# Edits to a minibinder against phosphopantetheine adenylyltransferase

The target is phosphopantetheine adenylyltransferase from Bacteroidota.

Target sequence: MERIAIFPGSFDPFTIGHESVVRRALPMFDKVIIMIGFNTNKRSFFPLEKRKGWIAKVFKGESKVEVRTHEGLTVDFARSVNANYILRGLRTSADFEYERAIAQMNKKLFPEIETVFLLTMPEHTPVNSSIVRDIILHGGDASMFIPSGLDMAEFTLDHE

Starting binder: RRKKIRFEIFVFPKGSGFDDADGDFYIVYAIDENGNEDPAGLFEDEDEAKAAKKEYEEEYARQ

The two are predicted to dock like this:
């Protein structure tokens, strides 16, 4: 059976922490699908198509990585693409309680699903999308937190 | 004999989870008489969680 993992998130934006988790997971799976979850009722910091384009650029040439968007339950997407794995990162023990509850709900909805956790690299523990957004909002340089395949010029805020 | 189930809302604060939630998240747990906790729904809005809890309680009462 092909081992396909879903890596779900808002990725607003995608960070070096996210990149590290995906790249470290590649030997474990035949394919990793980065699933950008969205809710049409909520405004994101960056437009969906920009976020999708940035992730695609980061993994250009990596045949095991695919980028998709989805509104709704992660397990519904997993079924639609014959994925039996959900990949998540863990930065702190506090993340685990939240992630455990989600994983247990997903297992109830799709009993064949397995959630795989990778601990973040120690140097990436402080890396998160919220910090990147805050730096950008205040005109700072977030380049140390974004993947090297992108530059800060790509993270301009759109006009309203 | 059918188990007694109660429903409770637990709050996970802003920044929870690997993707750093923008705000608080609310999980409605179904809790049996032995204390086993089973997540039933996840919500980003407290009023939605409260409405879901009520709906789960009403649906359970009809069984």

Every structure and binding outcome here is computed, and none is measured.

## Round 1: S16V and F18R

S16V and F18R fall in the same binder loop. S16 rests on target Y98, while F18 sits in a pocket of target F7, H18, V21, R88, G89, R91 and T120 and makes a backbone hydrogen bond to E99. Once both edits are in, predicted affinity is lower, and the starting design remains the parent.

The variant has no reliable pose. An arginine probably fares poorly beside target R88 and R91, though this round cannot separate the edits.

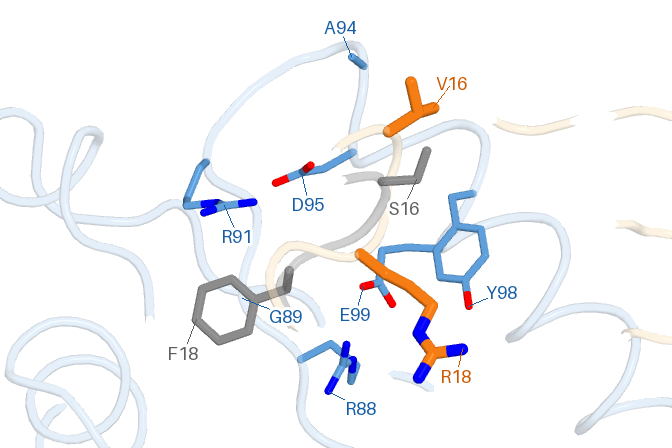
F18R and S16V laid onto the parent's pose near target R88, R91 and Y98, with old side chains gray, new ones orange and target residues blue. Each close-up shows one of several predicted models, with close polar atoms joined by dashes; a bond that most other predictions lack is treated as absent in the text.

## Round 2: S16V and F18A

S16V again replaces the serine on target Y98, and F18A cuts the ring in the pocket back to a methyl group. If we introduce the pair, we see looser predicted binding, so the parent stays.

The binder cannot be placed with confidence. Alanine would leave most of the pocket empty, a plausible cause, but the valine's share is still unknown.

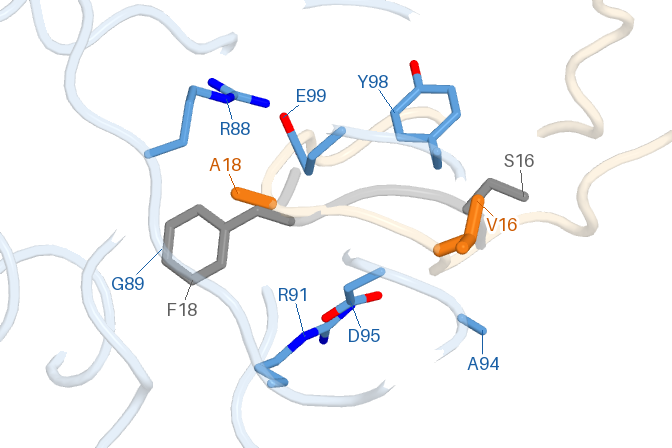
F18A and S16V beside target R88, G89, R91 and Y98.

## Round 3: F18N

F18N changes only the pocket residue, whose ring lies against target F7, H18 and V21. The computed call is weaker binding than the parent's, and the edit is dropped.

There is no dependable pose, but this time the loss belongs to position 18. A small polar amide presumably pays to shed its water without replacing the ring's broad packing surface.

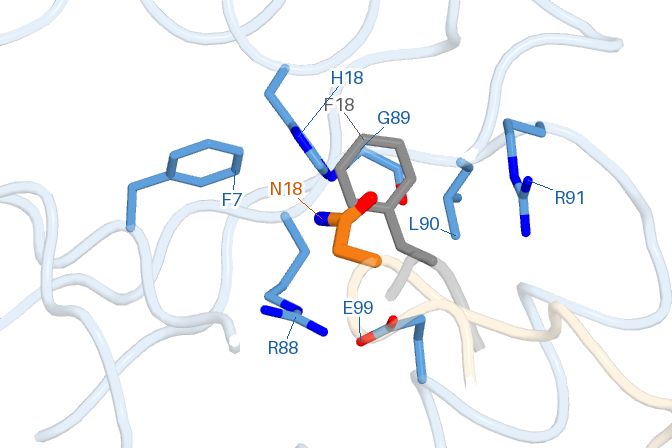
F18N among target F7, H18, R88, G89 and R91.

## Round 4: D22A and Y29F

D22A removes a loop carboxylate with no steady target partner, and Y29F takes the hydroxyl off a strand 2 residue that grazes target A101. Grafting them onto the parent loosens its modelled grip, and neither is kept.

The variant's placement is uncertain, and the sparse contacts of the old residues do not explain the loss. Either might help hold the binder's own shape.

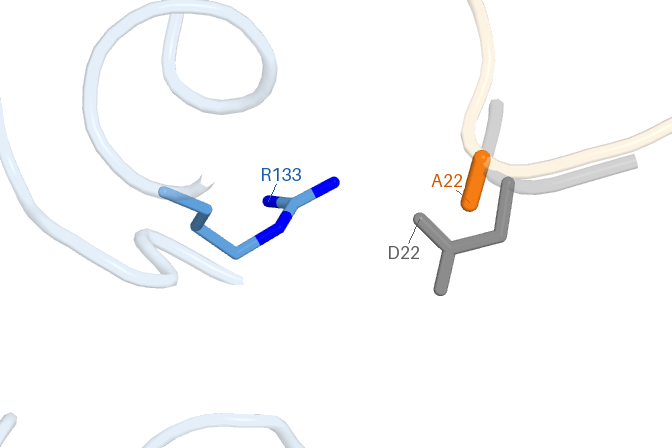
D22A laid onto the parent's pose, with target R133.

## Round 5: G17K and D19S

G17K and D19S flank the pocket residue. The G17 backbone hydrogen-bonds to target R91 and D95, while D19 lies against target G9 and S10, bonding to both the backbone and side chain of S10. Following these edits, the binder is predicted to bind far less tightly, and the parent stands.

No clear pose emerges. Lysine may strain a loop shaped around glycine, and serine may be too short for the aspartate's bonds; either could account for the drop.

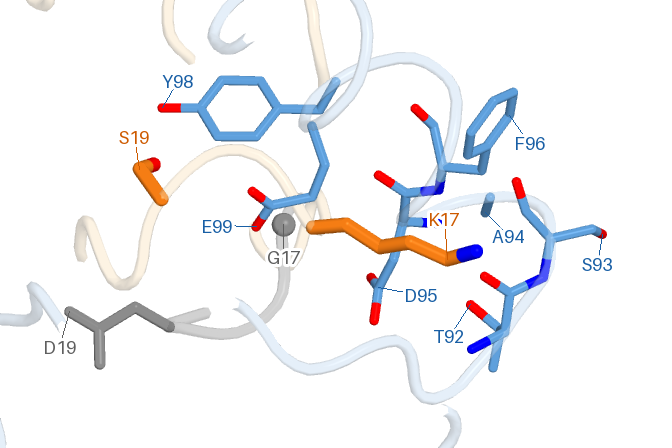
D19S and G17K laid onto the parent's pose near target A94, D95, Y98 and E99.

## Round 6: D19H

D19H alone replaces the aspartate bonded to target S10. With histidine in the sequence, expected affinity is far lower, so D19 stays.

The model offers no trustworthy contacts to inspect. I infer that the target's G9–S10 loop prefers a compact carboxylate, which can accept hydrogen bonds from a backbone amide and a hydroxyl together.

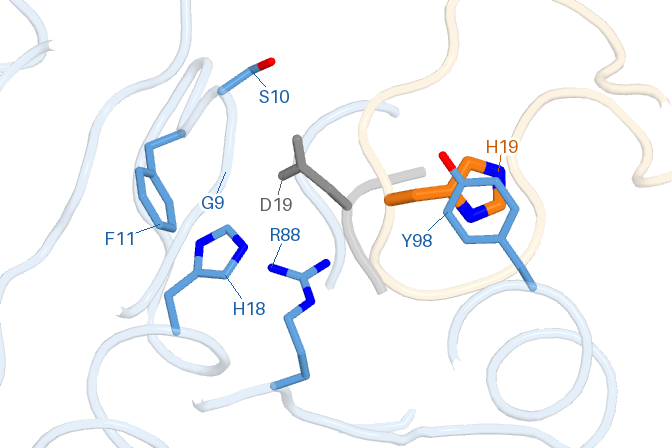
D19H beside target G9, S10, F11 and H18.

## Round 7: A40L and L42M

A40L and L42M are on binder strand 3, where A40 brushes target M105 and L42 leans on target I102. If we introduce both, we see tighter predicted binding, and this variant becomes the parent.

L40 makes only glancing contact with target M105 and K108, and M42 stays on I102. Elsewhere, binder E37 gains a salt bridge to target R100. Longer nonpolar side chains may fit this helix face better, though neither edit can be credited alone.

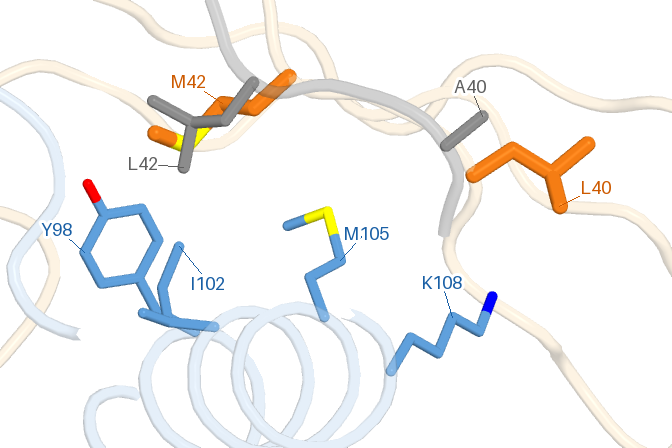
L42M and A40L with target Y98, I102, M105 and K108.

## Round 8: D19L and D20L

D19L and D20L make neighbouring loop acids hydrophobic. D19 bonds to target S10, while D20 forms a salt bridge with target R91, touches N128 and bonds to the S129 backbone. The predicted call is greatly weakened binding, and the parent is retained.

The complex has no well-defined pose. Leucine side chains cannot hydrogen-bond, so they would probably cover polar target groups without satisfying them. Given round 6, losing D19 could be enough.

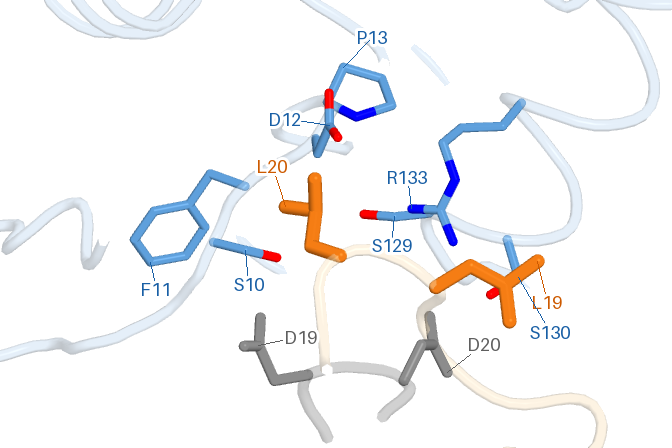
D20L and D19L laid onto the parent's pose near target S10, F11, S129 and S130.

## Round 9: D38K

D38K reverses the charge of the strand 3 residue that pairs with target K108. Putting it on the parent loosens the predicted grip sharply, and it is discarded.

Although the pose is unresolved, the likely reason is simple: a salt bridge gives way to lysines that repel each other.

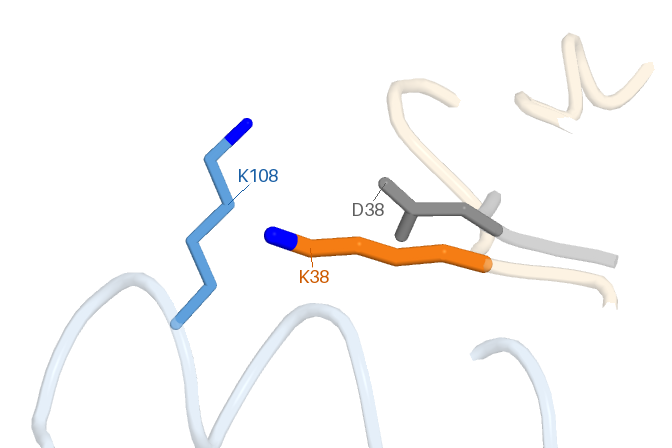
D38K with target K108.

## Round 10: F25R

F25R replaces a strand 2 phenylalanine that rests against target Y98. Following this edit, the binder is expected to bind more tightly, and it becomes the new parent.

R25 still lies against Y98, and its charge comes close to target K42, which would ordinarily be unfavourable. However, binder D22 now forms a salt bridge with K42. That pairing may offset the repulsion, or the site may simply prefer a flexible chain to a rigid ring.

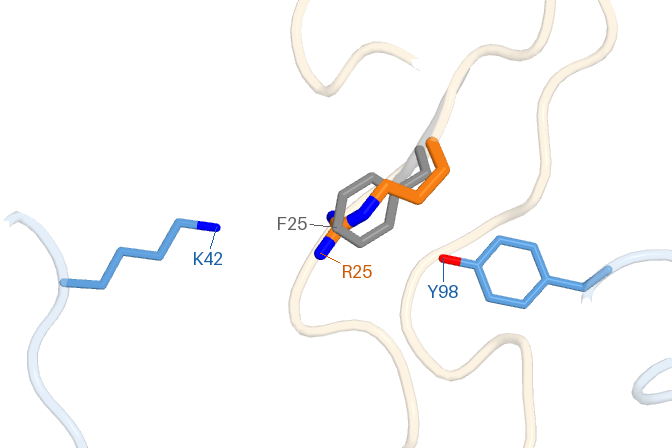
F25R with target K42 and Y98.

## Round 11: F18E and D38G

F18E puts an acid in the pocket by target F7 and H18, and D38G removes the side chain paired with target K108. Once both are present, computed affinity is lower, so neither carries forward.

E18 keeps part of the packing and the backbone bond to target E99, adding a salt bridge to R88 and a hydrogen bond to the G89 backbone. It no longer touches R91 or T120, and G38 has no steady contact. The new polar bonds apparently do not repay the cost of burying a charge, losing the K108 bridge, or both.

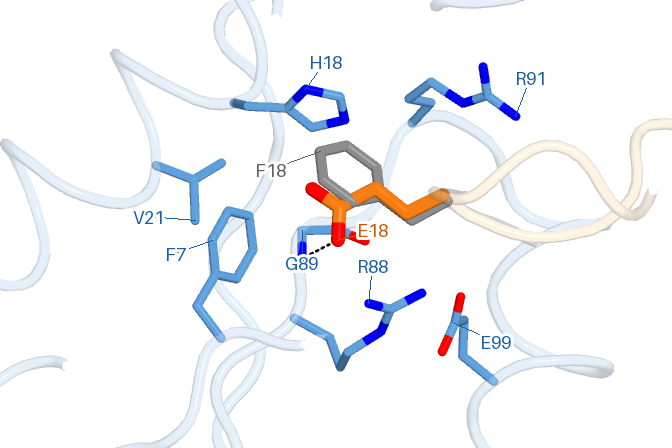
F18E among target F7, H18, R88, G89 and E99.

## Round 12: R25A and E37D

R25A trims the arginine lying on target Y98 near K42, and E37D shortens an acid that skims target R100 and Q104. If we make both edits, predicted binding holds about steady, and the parent is unchanged.

A25 hardly reaches Y98, while D37 forms a salt bridge with R100. Lost packing may be balanced by that bridge and by relief of the repulsion from K42. In this pairing, at least, arginine seems dispensable.

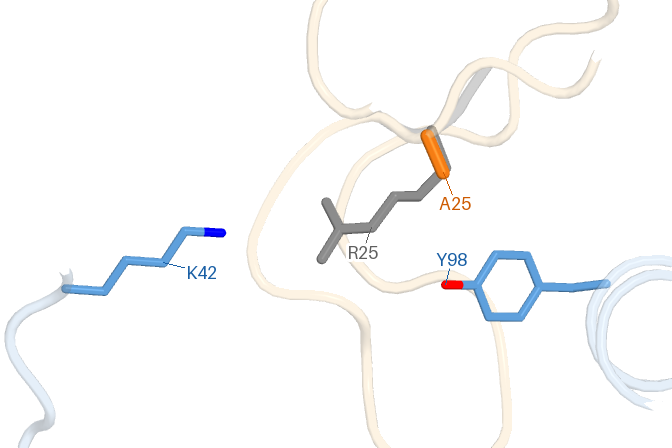
R25A with target K42 and Y98.

## Round 13: F18H and D20G

F18H puts a smaller, more polar ring in the pocket, and D20G removes an acid that pairs with target R91 and touches N128. The computed call is roughly unchanged binding, so the parent stays.

The new histidine contacts target H18, V21, G89 and R91 and keeps the backbone bond to E99, while G20 has no lasting partner. Binder G15 gains a backbone bond to target R91, and binder D19 gains bonds to target H18 and the F11 backbone. A flat ring may be what the pocket chiefly needs, though the added bonds could be masking a cost.

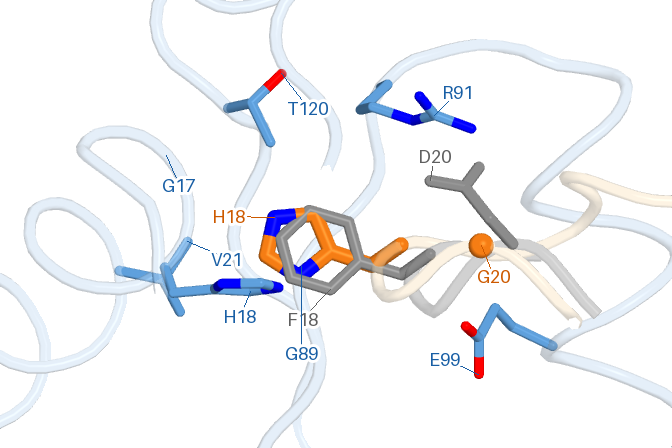
F18H and D20G with target H18, V21, G89, R91 and E99.

## Round 14: F10K and S16V

F10K changes a strand 1 residue with no steady target contact, and S16V changes the serine on target Y98. Grafting these onto the parent improves its predicted grip, and both carry forward.

K10 forms a salt bridge with target E97, and V16 sits against Y98. The gain comes even though binder E37 approaches the like-charged E97 and binder M42 loses a contact with Y98. The new charge pair, a more hydrophobic partner for the tyrosine, or both may be responsible. The result also points to position 18 as the likelier problem in rounds 1 and 2.

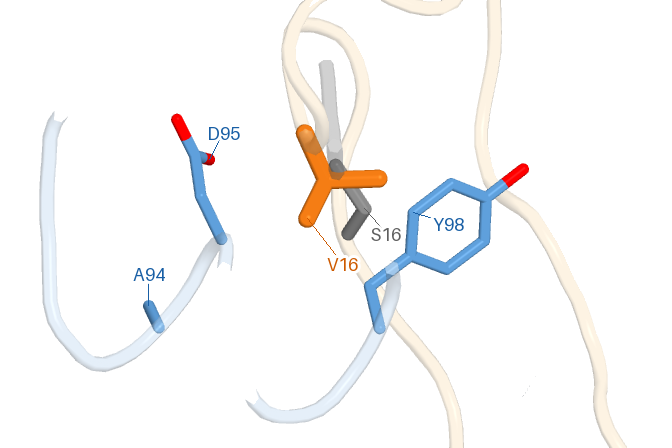
S16V beside target A94, D95 and Y98.

## Round 15: D20G

D20G now comes alone. In this parent, D20 touches target N128 and hydrogen-bonds to the S129 and S130 backbones and the S130 side chain. Following the edit, the binder is predicted to bind about as tightly, and the parent keeps D20.

G20 only brushes target R91, N128, S130 and R133. Binder D19 gains a bond to target H18, and binder F18 trades contact with target R91 for R88. The aspartate's bonds seem to add little overall, or the loop adjusts enough to compensate.

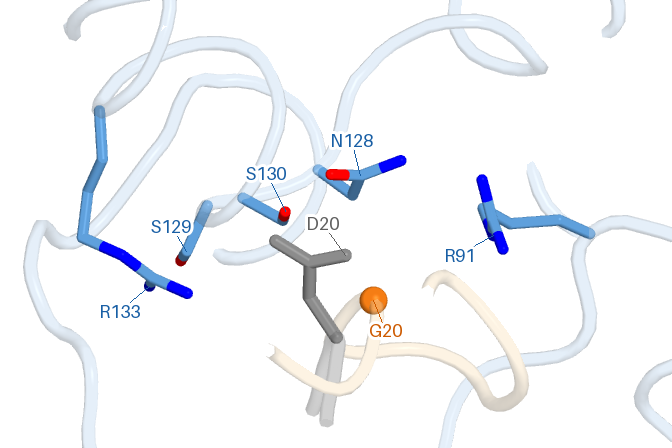
D20G with target R91, N128, S129, S130 and R133.

## Round 16: R25Y

R25Y puts an aromatic ring in place of the arginine next to target Y98 and K42. Once it is in the sequence, predicted affinity is lower, and R25 is retained.

Y25 contacts Y98 and avoids the like-charge approach to K42, so the contacts do not explain the loss. With phenylalanine and tyrosine both ranking below arginine, and alanine tolerated alongside E37D, I suspect that a bulky ring fits poorly here.

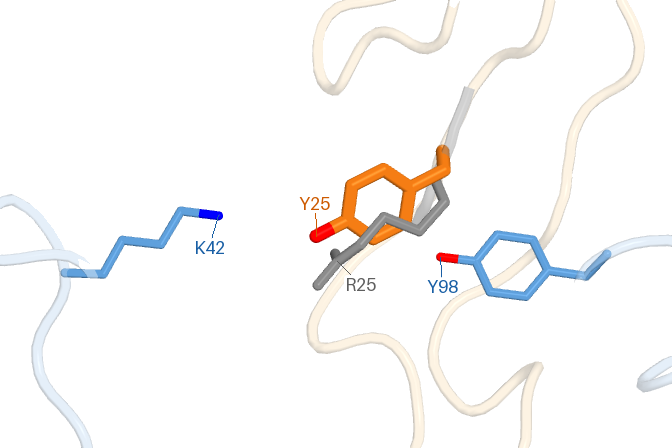
R25Y with target K42 and Y98.

## Round 17: G17R

G17R adds a long side chain to the loop residue whose backbone bonds to target R91 and D95. If we introduce it, we see far looser modelled binding, and the parent stands.

R17 keeps the R91 bond and both touches and hydrogen-bonds to target Y98, but loses D95. Binder V16 and D24 gain contacts with target A94 and Y98, respectively. Meanwhile, binder F18 loses its backbone bond to target E99, and binder D22 loses its bridge to target K42. The loop probably rearranges to make room for a side chain, which would also fit the lysine variant in round 5.

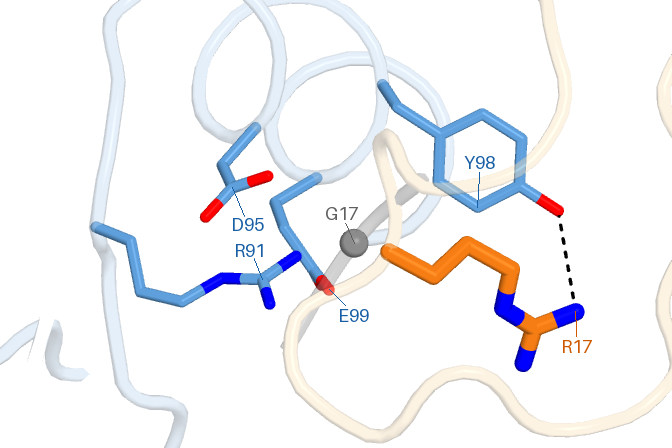
G17R among target R91, D95, Y98 and E99.

## The final design

The best design is the round 14 variant, which carries F10K, S16V, F25R, A40L and L42M. It ranks far above the start in predicted binding, and its interface is modelled with confidence.

Final sequence: RRKKIRFEIKVFPKGVGFDDADGDRYIVYAIDENGNEDPLGMFEDEDEAKAAKKEYEEEYARQ

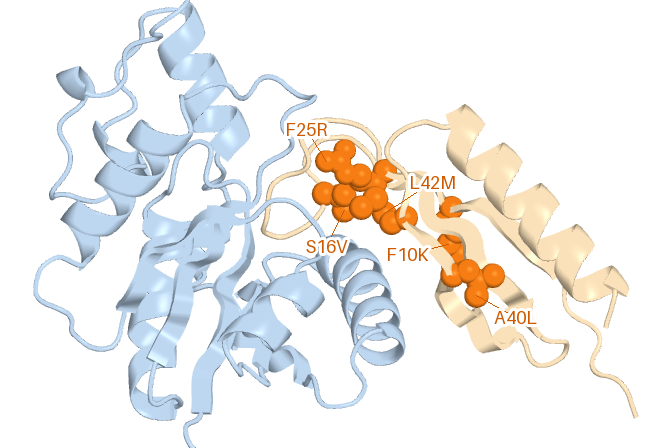
The whole final complex, with the target pale blue, the binder pale orange and side chains that differ from the start as orange spheres.

## What this target wants from a binder

The predictions favour a binder loop with glycine at 17, a flat ring at 18 and aspartate at 19. Glycine goes with backbone bonds to target R91 and D95, and aspartate engages target S10. Phenylalanine fills the pocket by target F7, H18 and V21, with histidine tolerated alongside D20G. Position 20 is more forgiving, accepting aspartate or glycine.

Along the target helix, the predictions favour nonpolar packing bordered by complementary charges. Binder F12, V16 and I27 meet target Y98, binder P39 meets A101, Q104 and M105, and binder M42 meets I102. An acid at 38 pairs with target K108, and lysine at 10 with target E97. K10 with V16, and L40 with M42, are supported only as pairs. Arginine ranks above phenylalanine and tyrosine at 25, with binder D22 and E44 pairing with nearby target K42.

The changes to avoid, by these predictions, are a long side chain at 17, replacement of D19 and a positive charge at 38, followed by small or charged residues at 18. Extra contacts are no guarantee of better predicted binding when they displace the loop's existing bonds and packing.